# A Strand-Built Minibinder on Isopentenyl-Diphosphate Delta-Isomerase

A tryptophan is the most distinctive residue of this site: a broad, flat, mostly apolar surface on a strand of the target, with lysines and tyrosines for neighbors. Around it lie a phenylalanine, a leucine and, on a nearby helix, two adjacent glutamates. A binder here has to satisfy both greasy and charged surfaces.

The target is isopentenyl-diphosphate delta-isomerase, an enzyme that interconverts two building blocks of isoprenoids. The binder is a 64-residue minibinder. Structures and binding outcomes alike were computed, not measured.

Target sequence: MLYSEHVVLVDEQDNILGIEDKLKAHNSNTPLHRGFSVFLFNSKKEFLIQKRSLLKKTWGGFWSNSFCGHPQINETYEQAVYRHAKFELGLVNLQEVYFIANYRYKFAINNIVENEICPIYLALSDDIIKINEQEVAEVKLFKWQGFKLYIEEYSENFSPWCKEELKILENNEIFKKFMDSSL

Starting binder sequence: MPKRVEVVIRYFDGEYYLFVIEFFGDDDDDIKVIDVYEGLSEEEMERTVEEVRRENPDARIIRR

Predicted complex (target, then binder):
């Protein structure tokens, strides 16, 4: 079984500094590296959340946005988005992918730090979801309003980046137009 | 082994939302979303709560 074995180390301006083994990089002093986050919708404007596998080194068992990942060396952020959509959720097609915003975070859990430049994407797919159980414990679809009420109720069960990214997404004009279209 | 189940009832803009949650851990860390009901009228919400209680007699009902 193969999955990403490294992260791409960067400075605060997203200039590449090198690579590091994924497991070795994530410790109490994790260097800044590339990530991404995706908020995935279907054509009915239902939003997908995932529960992270208990096998994940950070925030295992927590709910989060549709999927995240780490770009590999020589991979664009969007290439990594498509690769992880297939790898985690079995999605062959992303009908639309929109860059939403730059985002930067550093959070810790159990003395393990995540430290990322983590651009936010909005994606659309009507493909059948087939989870990779090593990465994803379960998924659920919500109407957007239902999700907002759900994360408000169970905020402590969500990854911290999902909560921050939600606020960024809701204030973004591309997202607003996306949610208003075809209503 | 008995289920630890919670039904949360939320209201927004004339509609009810029900979250049916199962707990697996000693505290609230590990949760599973059993069912989500969205956009319900009051009558639909009341009937749905009764159905969930039938399937989960010990469910805790939480009204927000």
């Amino acid at each position: 079984m193969l999955y990403s074995e490294h992260v791409v180390l960067v400075d605060e301006q997203d200039n590449i500094l090198g690579i590091e083994d994924k497991l070795k990089a994530h410790n109490s002093n994790t260097p800044l590296h590339r990530g991404f986050s995706v908020f995935l919708f279907n054509s009915k404007k239902e939003f997908l959340i995932q529960k992270r596998s208990l096998l994940k080194k950070t925030w295992g068992g927590f709910w989060s946005n549709s999927f995240c990942g780490h770009p590999q060396i020589n991979e664009t952020y969007e290439q990594a988005v498509y690769r992880h959509a297939k790898f985690e959720l079995g999605l062959v097609n992303l009908q639309e992918v929109y860059f939403i915003a730059n985002y930067r975070y550093k959070f810790a859990i159990n003395n393990i730090v995540e430290n990322e430049i983590c651009p936010i994407y909005l994606a659309l797919s009507d493909d059948i979801i087939k989870i990779n159980e090593q990465e994803v414990a379960e998924v659920k679809l919500f109407k957007w309003q239902g999700f907002k009420l759900y994360i408000e109720e169970y905020s402590e069960n969500f990854s911290p980046w999902c909560k921050e990214e939600l606020k960024i997404l809701e204030n973004n004009e591309i997202f607003k137009k996306f949610m208003d279209s075809s209503l | 082994m008995p289920k630890r189940v919670e039904v949360v009832i939320r209201y927004f803009d004339g509609e009810y939302y029900l979250f049916v949650i199962e707990f697996f851990g000693d505290d609230d860390d590990d949760i599973k979303v059993i069912d989500v009901y969205e956009g319900l009228s009051e009558e639909e919400m009341e009937r749905t709560v009764e159905e969930v209680r039938r399937e989960n007699p010990d469910a805790r009902i939480i009204r927000r």

In the starting model, three binder strands supplied most of the interface. On strand 1, E6 hydrogen-bonded to the target's Y154, V8 lay against E153 and Y154, R10 formed salt bridges with E152 and E153, and F12 covered Q145. On strand 2, Y17, F19 and I21 met the target's F142, L149, Y150 and neighboring residues. On strand 3, I31 and V33 reached W63, V36 touched F142, and E38 held the backbone of K143. At the binder's C-terminus, R64 paired with the target's E153.

## F12→E, Y17→G and K32→F

This candidate combined F12→E, Y17→G and K32→F, and was predicted to weaken binding severely, so the starting design remained the running best. Before the change, binder F12 covered the target's Q145, Y17 spanned Q145, G146 and L149, and K32 only grazed E138. The model gave no trustworthy placement for the variant, so its new contacts cannot be read. Losing two aromatic side chains from one patch probably hurt.

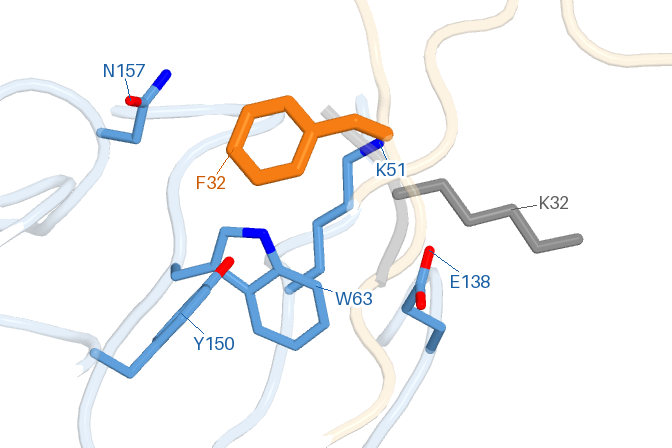
Binder substitution K32→F, with the old side chain gray, the new one orange and target residues K51, W63, E138, Y150 and N157 blue; the variant is laid onto the earlier design's pose. In every panel, a dashed line is a polar contact in that particular model; the description keeps to bonds found in a majority of the models.

## G25→N, D28→N and G39→E

With G25→N, D28→N and G39→E together, predicted binding was stronger, and all three substitutions were carried into a new running best. Binder loop residue N28 kept its backbone hydrogen bond to the target's N157, while N25, like G25, had no lasting contact. On strand 3, E39 rested on the target's K143 and formed a salt bridge with it, where glycine had offered no side chain. That opposite-charge pairing may have helped, although neighboring D29 lost its own backbone bond to N157.

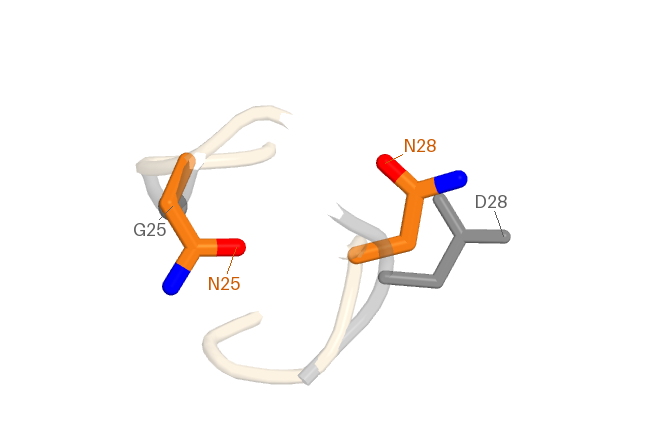
Binder substitutions D28→N and G25→N, with no target residue close enough to be drawn.

## I31→V and V36→L

The pair I31→V and V36→L underperformed in silico, and the running best was kept. Binder I31 had lain against the target's W63, Y154 and N157, with backbone hydrogen bonds to K51 and W63. V31 kept only N157 and the K51 bond, whereas L36 still covered F142. Valine's smaller side chain probably filled the space near W63 less well. Elsewhere, binder F19 lost F142 and V33 lost a backbone bond to E138.

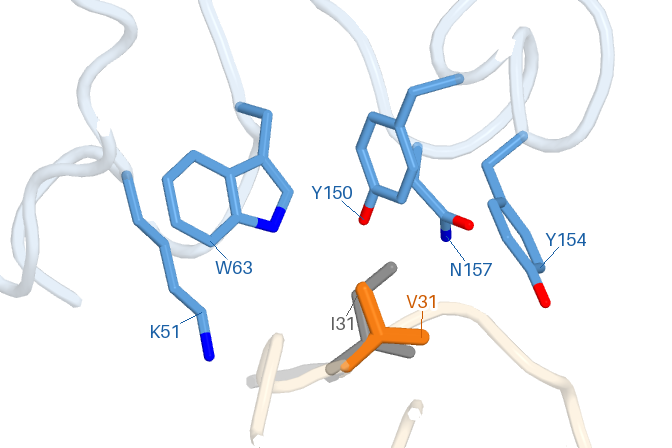
Binder substitution I31→V beside target residues K51, W63, Y150, Y154 and N157.

## F12→L, F19→I and R64→F

Joining F12→L, F19→I and R64→F was expected to reduce affinity greatly, leaving the running best unchanged. The original binder residues had covered the target's Q145 (F12), covered F142, L149 and Y150 (F19), and paired with E153 through charge (R64). No reliable placement emerged for the variant, so the contacts cannot divide the blame. One plausible cost was the loss of R64's positive charge opposite E153.

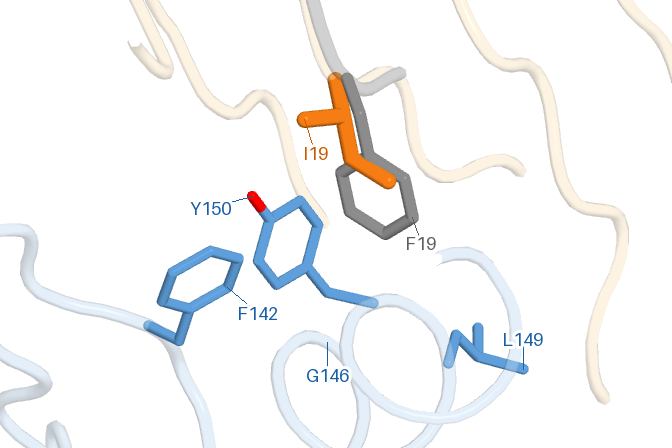
Binder substitution F19→I, laid onto the earlier design's pose, with target residues F142, G146, L149 and Y150.

## R10→N and D29→E

When R10→N was paired with D29→E, predicted binding was much weaker, and the running best stood. Binder R10 had formed salt bridges with the target's E152 and E153 and a hydrogen bond to the backbone of L149. N10 merely touched L149. Residue 29 grazed G61 and N157 before and after. The contacts therefore point toward the lost positive charge on strand 1, though the two substitutions were not separated.

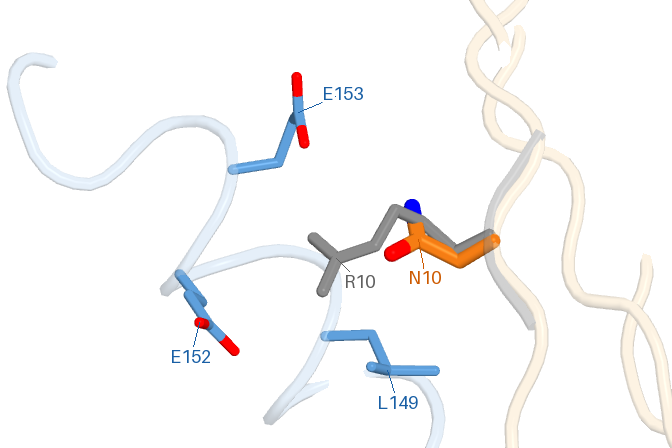
Binder substitution R10→N beside target residues L149, E152 and E153.

## E6→D, N28→D and E39→P

The candidate carrying E6→D, N28→D and E39→P underperformed in silico by a wide margin, so none of the three was kept. On strand 1, the shorter D6 lost E6's hydrogen bond to the target's Y154. D28 retained the backbone bond to N157. P39 still touched K143 but, having no charge, could not keep the salt bridge. Binder E38 gained a hydrogen bond to the backbone of G146, which evidently did not compensate. The likeliest costs were the two lost polar contacts.

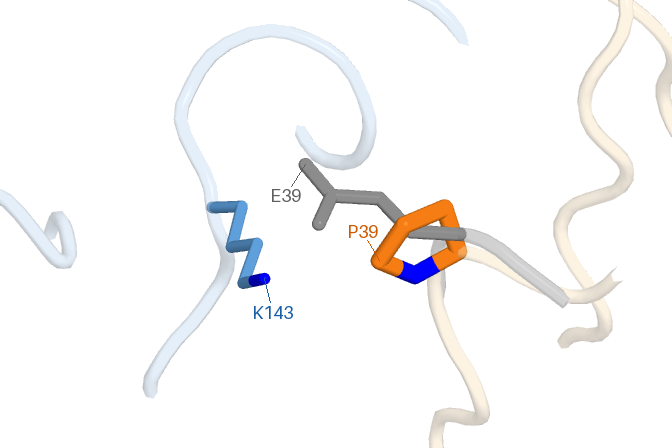
Binder substitution E39→P beside target residue K143.

## P2→V, I21→V and V33→L

The trio P2→V, I21→V and V33→L was predicted to strengthen binding, and became part of the running best. On strand 3, L33 kept V33's contacts with the target's W63, K140 and Y150 and added F142, at the price of a backbone bond to E138. V21 let go of Y150 but kept Y154, and position 2 touched nothing lastingly. Binder V8 also lost Y154. Leucine's larger apolar side chain may explain the gain, but the three substitutions arrived together.

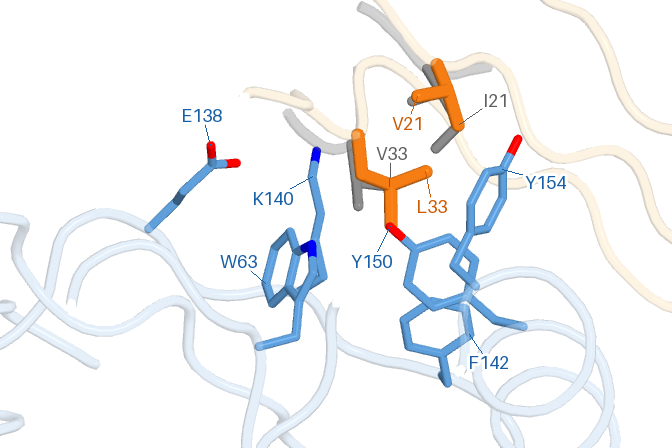
Binder substitutions V33→L and I21→V beside target residues W63, E138, K140, F142, Y150 and Y154.

## E15→L, F23→H and D29→S

Substituting E15→L, F23→H and D29→S was predicted to leave binding essentially unchanged, and the running best was retained. Binder residue 15 had no lasting target contact in either form. Residue 23 skimmed the target's Y154 and residue 29 skimmed N157, both before and after. Such peripheral positions probably contributed little to the modelled interface.

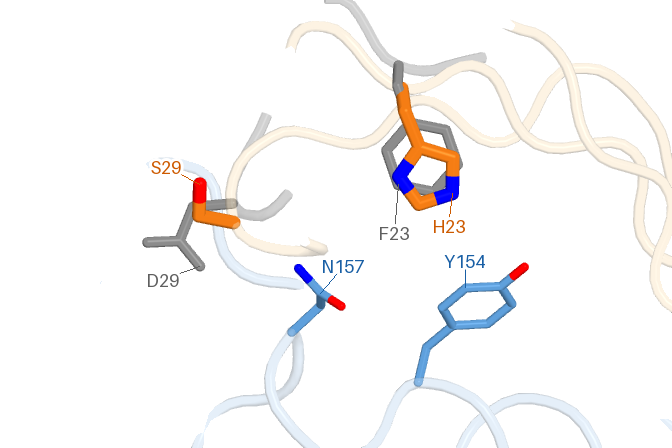
Binder substitutions D29→S and F23→H beside target residues Y154 and N157.

## F19→N and V36→F

For F19→N with V36→F, predicted binding was weaker, and the running best did not change. Binder F19 had covered the target's F142, L149 and Y150; N19 reached only Y150. F36 spread over K140 and L141 as well as F142, yet L33 lost W63 and R64 no longer lay against E153. A small polar side chain was probably a poor replacement for an aromatic ring on the apolar surface beneath strand 2.

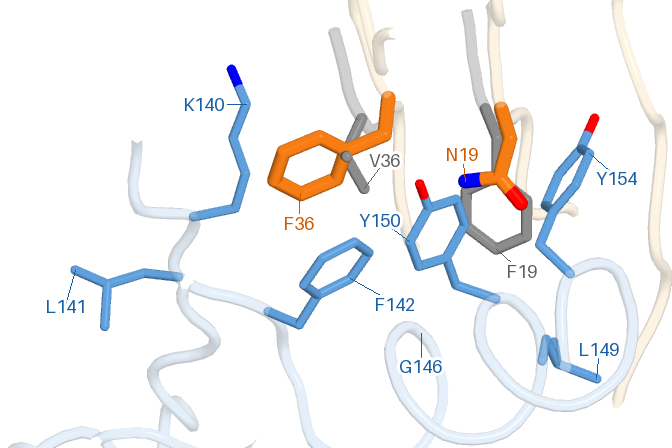
Binder substitutions F19→N and V36→F beside target residues K140, L141, F142, G146, L149, Y150 and Y154.

## V8→I and L33→M

Together, V8→I and L33→M were expected to reduce affinity drastically, so the running best held. Binder I8 kept the target's E153 and regained Y154. M33, however, lost the whole set held by L33: W63, K140, F142, Y150 and the backbone bond to K140. Binder I34 picked up W63 and Y150, and F19 picked up G146. The lost contacts at position 33 probably mattered most, but methionine is apolar too, so they do not show why it fared so differently from leucine.

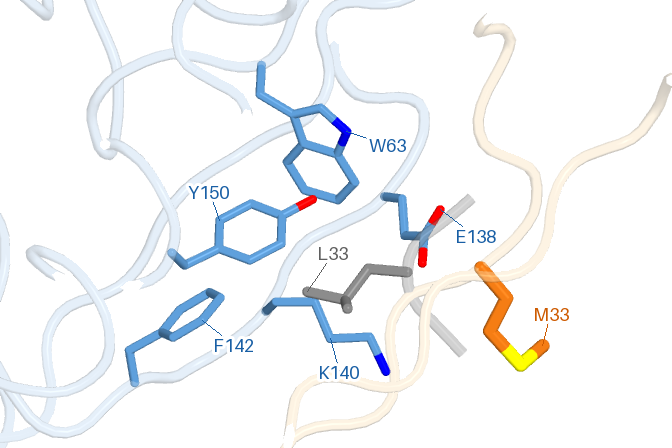
Binder substitution L33→M beside target residues W63, E138, K140, F142 and Y150.

## E6→S and F12→P

The substitutions E6→S and F12→P were predicted to weaken binding, and neither was carried forward. S6 made no lasting contact, ending E6's hydrogen bond to the target's Y154. P12 exchanged Q145 for L149, while binder R10 lost its hydrogen bond to the backbone of L149. The short serine probably could not replace glutamate's reach on strand 1, though proline's share of the loss is unresolved.

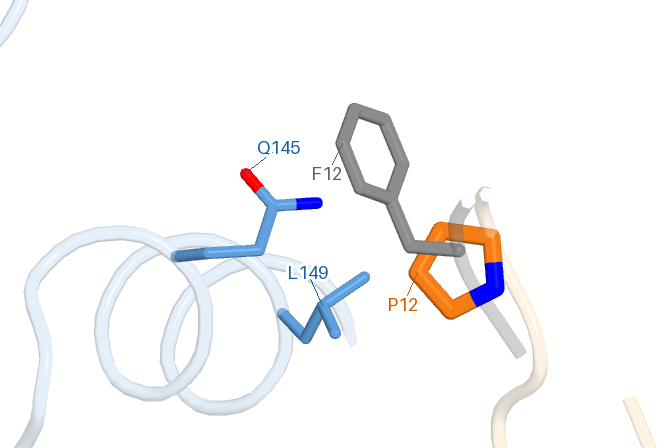
Binder substitution F12→P beside target residues Q145 and L149.

## F23→H, D26→P and V52→S

Candidate F23→H, D26→P and V52→S matched the running best in predicted binding and did not replace it. Binder F23 had only brushed the target's Y154, and H23 lost even that. Loop residue 26 and helix residue 52 had no lasting contact in either form. With so little interface at stake, a neutral prediction is unsurprising.

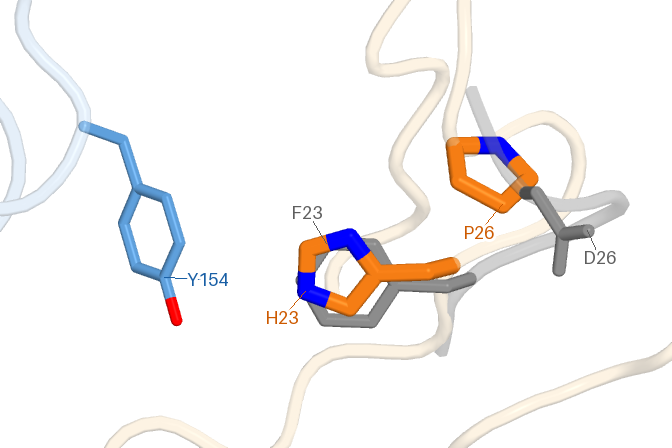
Binder substitutions F23→H and D26→P beside target residue Y154.

## D29→S and V36→L

The combination D29→S and V36→L outperformed the running best in silico and took its place. S29 grazed the target's N157 just as D29 had, and L36 covered F142 just as V36 had. Binder L33 even lost its contact with W63. The listed contacts do not explain the improvement, and the result does not show which substitution produced it.

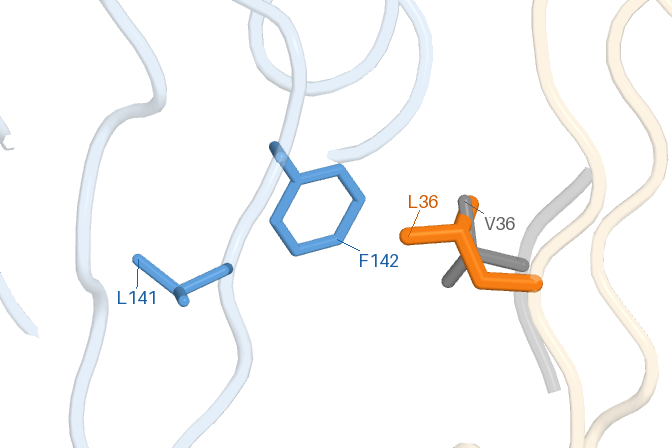
Binder substitution V36→L beside target residues L141 and F142.

## V8→Q and E39→A

Predicted binding was far weaker once V8→Q and E39→A were introduced, and the running best was preserved. Binder V8 had lain against the target's E153, and E39 against K143. The variant had no dependable modelled placement, so its contacts offer no explanation. Alanine did remove a negative charge near K143, a plausible but unisolated cost.

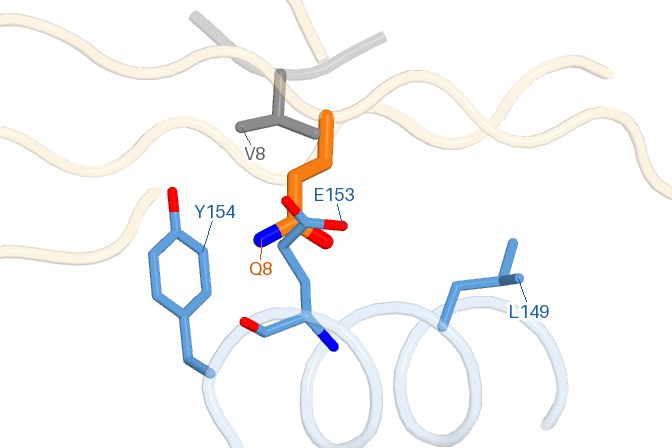
Binder substitution V8→Q, laid onto the earlier design's pose, with target residues L149, E153 and Y154.

## F12→L, F23→L and E38→R

F12→L, F23→L and E38→R, taken together, greatly underperformed in silico, leaving the running best as it was. Binder L12 touched the target's Q145 and L149, while L23 lost F23's faint contact with Y154. R38 gained a salt bridge with E46 but gave up F142 and the hydrogen bond to K143's backbone. Y17 also lost Q145. Placing a positive charge beside K143 was probably unfavorable.

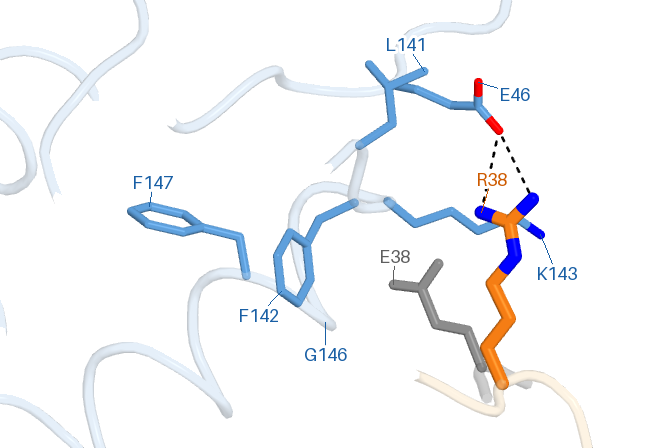
Binder substitution E38→R beside target residues E46, L141, F142, K143, G146 and F147.

## R10→A and R64→Y

Replacing both arginines, R10→A and R64→Y, was predicted to weaken binding profoundly, and the running best survived intact. Binder R10 had paired with the target's E152 and E153, and R64 with E153. The model could not place this variant with confidence. Removing two positive charges facing the glutamates is the plainest likely reason.

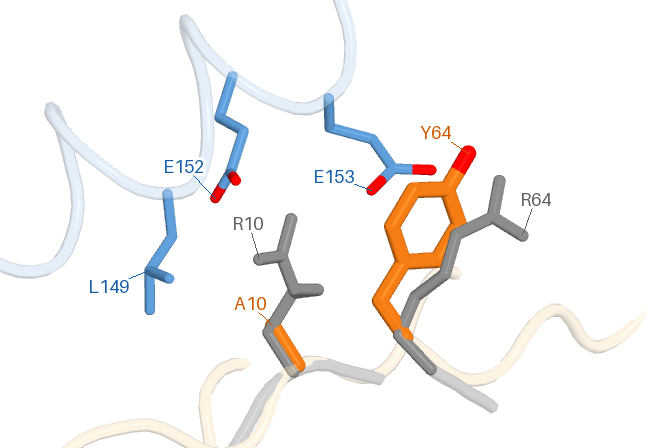
Binder substitutions R64→Y and R10→A, laid onto the earlier design's pose, with target residues L149, E152 and E153.

## The final design

The overall best was the candidate that introduced D29→S and V36→L, on top of P2→V, I21→V, V33→L, G25→N, D28→N and G39→E. Its predicted binding was far stronger than the starting design's.

Final binder sequence: MVKRVEVVIRYFDGEYYLFVVEFFNDDNSDIKLIDLYEELSEEEMERTVEEVRRENPDARIIRR

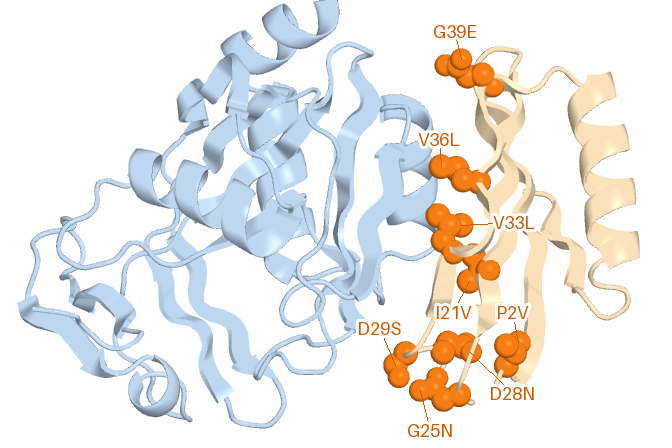
The whole final complex, with the target pale blue, the binder pale orange and the side chains that differ from the start shown as orange spheres.

## What this target wants from a binder

The predictions favor positive charge facing the target's E152 and E153. Binder R10 and R64 supplied it, and every candidate that replaced either one lost heavily, though always with other substitutions present. Near K143 they favor the reverse: E38 to hold its backbone and, more tentatively, E39 beside it. At position 6, glutamate reached Y154, while aspartate and serine both lost that hydrogen bond in weaker candidates.

Aromatic side chains suited Q145, L149 and Y150. Candidates replacing binder F12, Y17 or F19 all fell behind, but none of those changes was tested alone. On strand 3, I31 and L33 appear to need well-fitted apolar side chains; valine at 31 and methionine at 33 each accompanied a loss. Leucine at 36 appeared in one weaker and one stronger candidate, so its merit depends on company or context. V8 is best left alone for now, since both candidates altering it did badly.

The distinctive W63 offers a caution: the final model gained predicted strength without listing a lasting contact to it. Peripheral positions such as 15, 26 and 52 tolerated change, as did 23 when histidine was used. What the predictions advise against is removing the arginines, putting positive charge beside K143, or trading the central aromatic side chains for small or polar ones.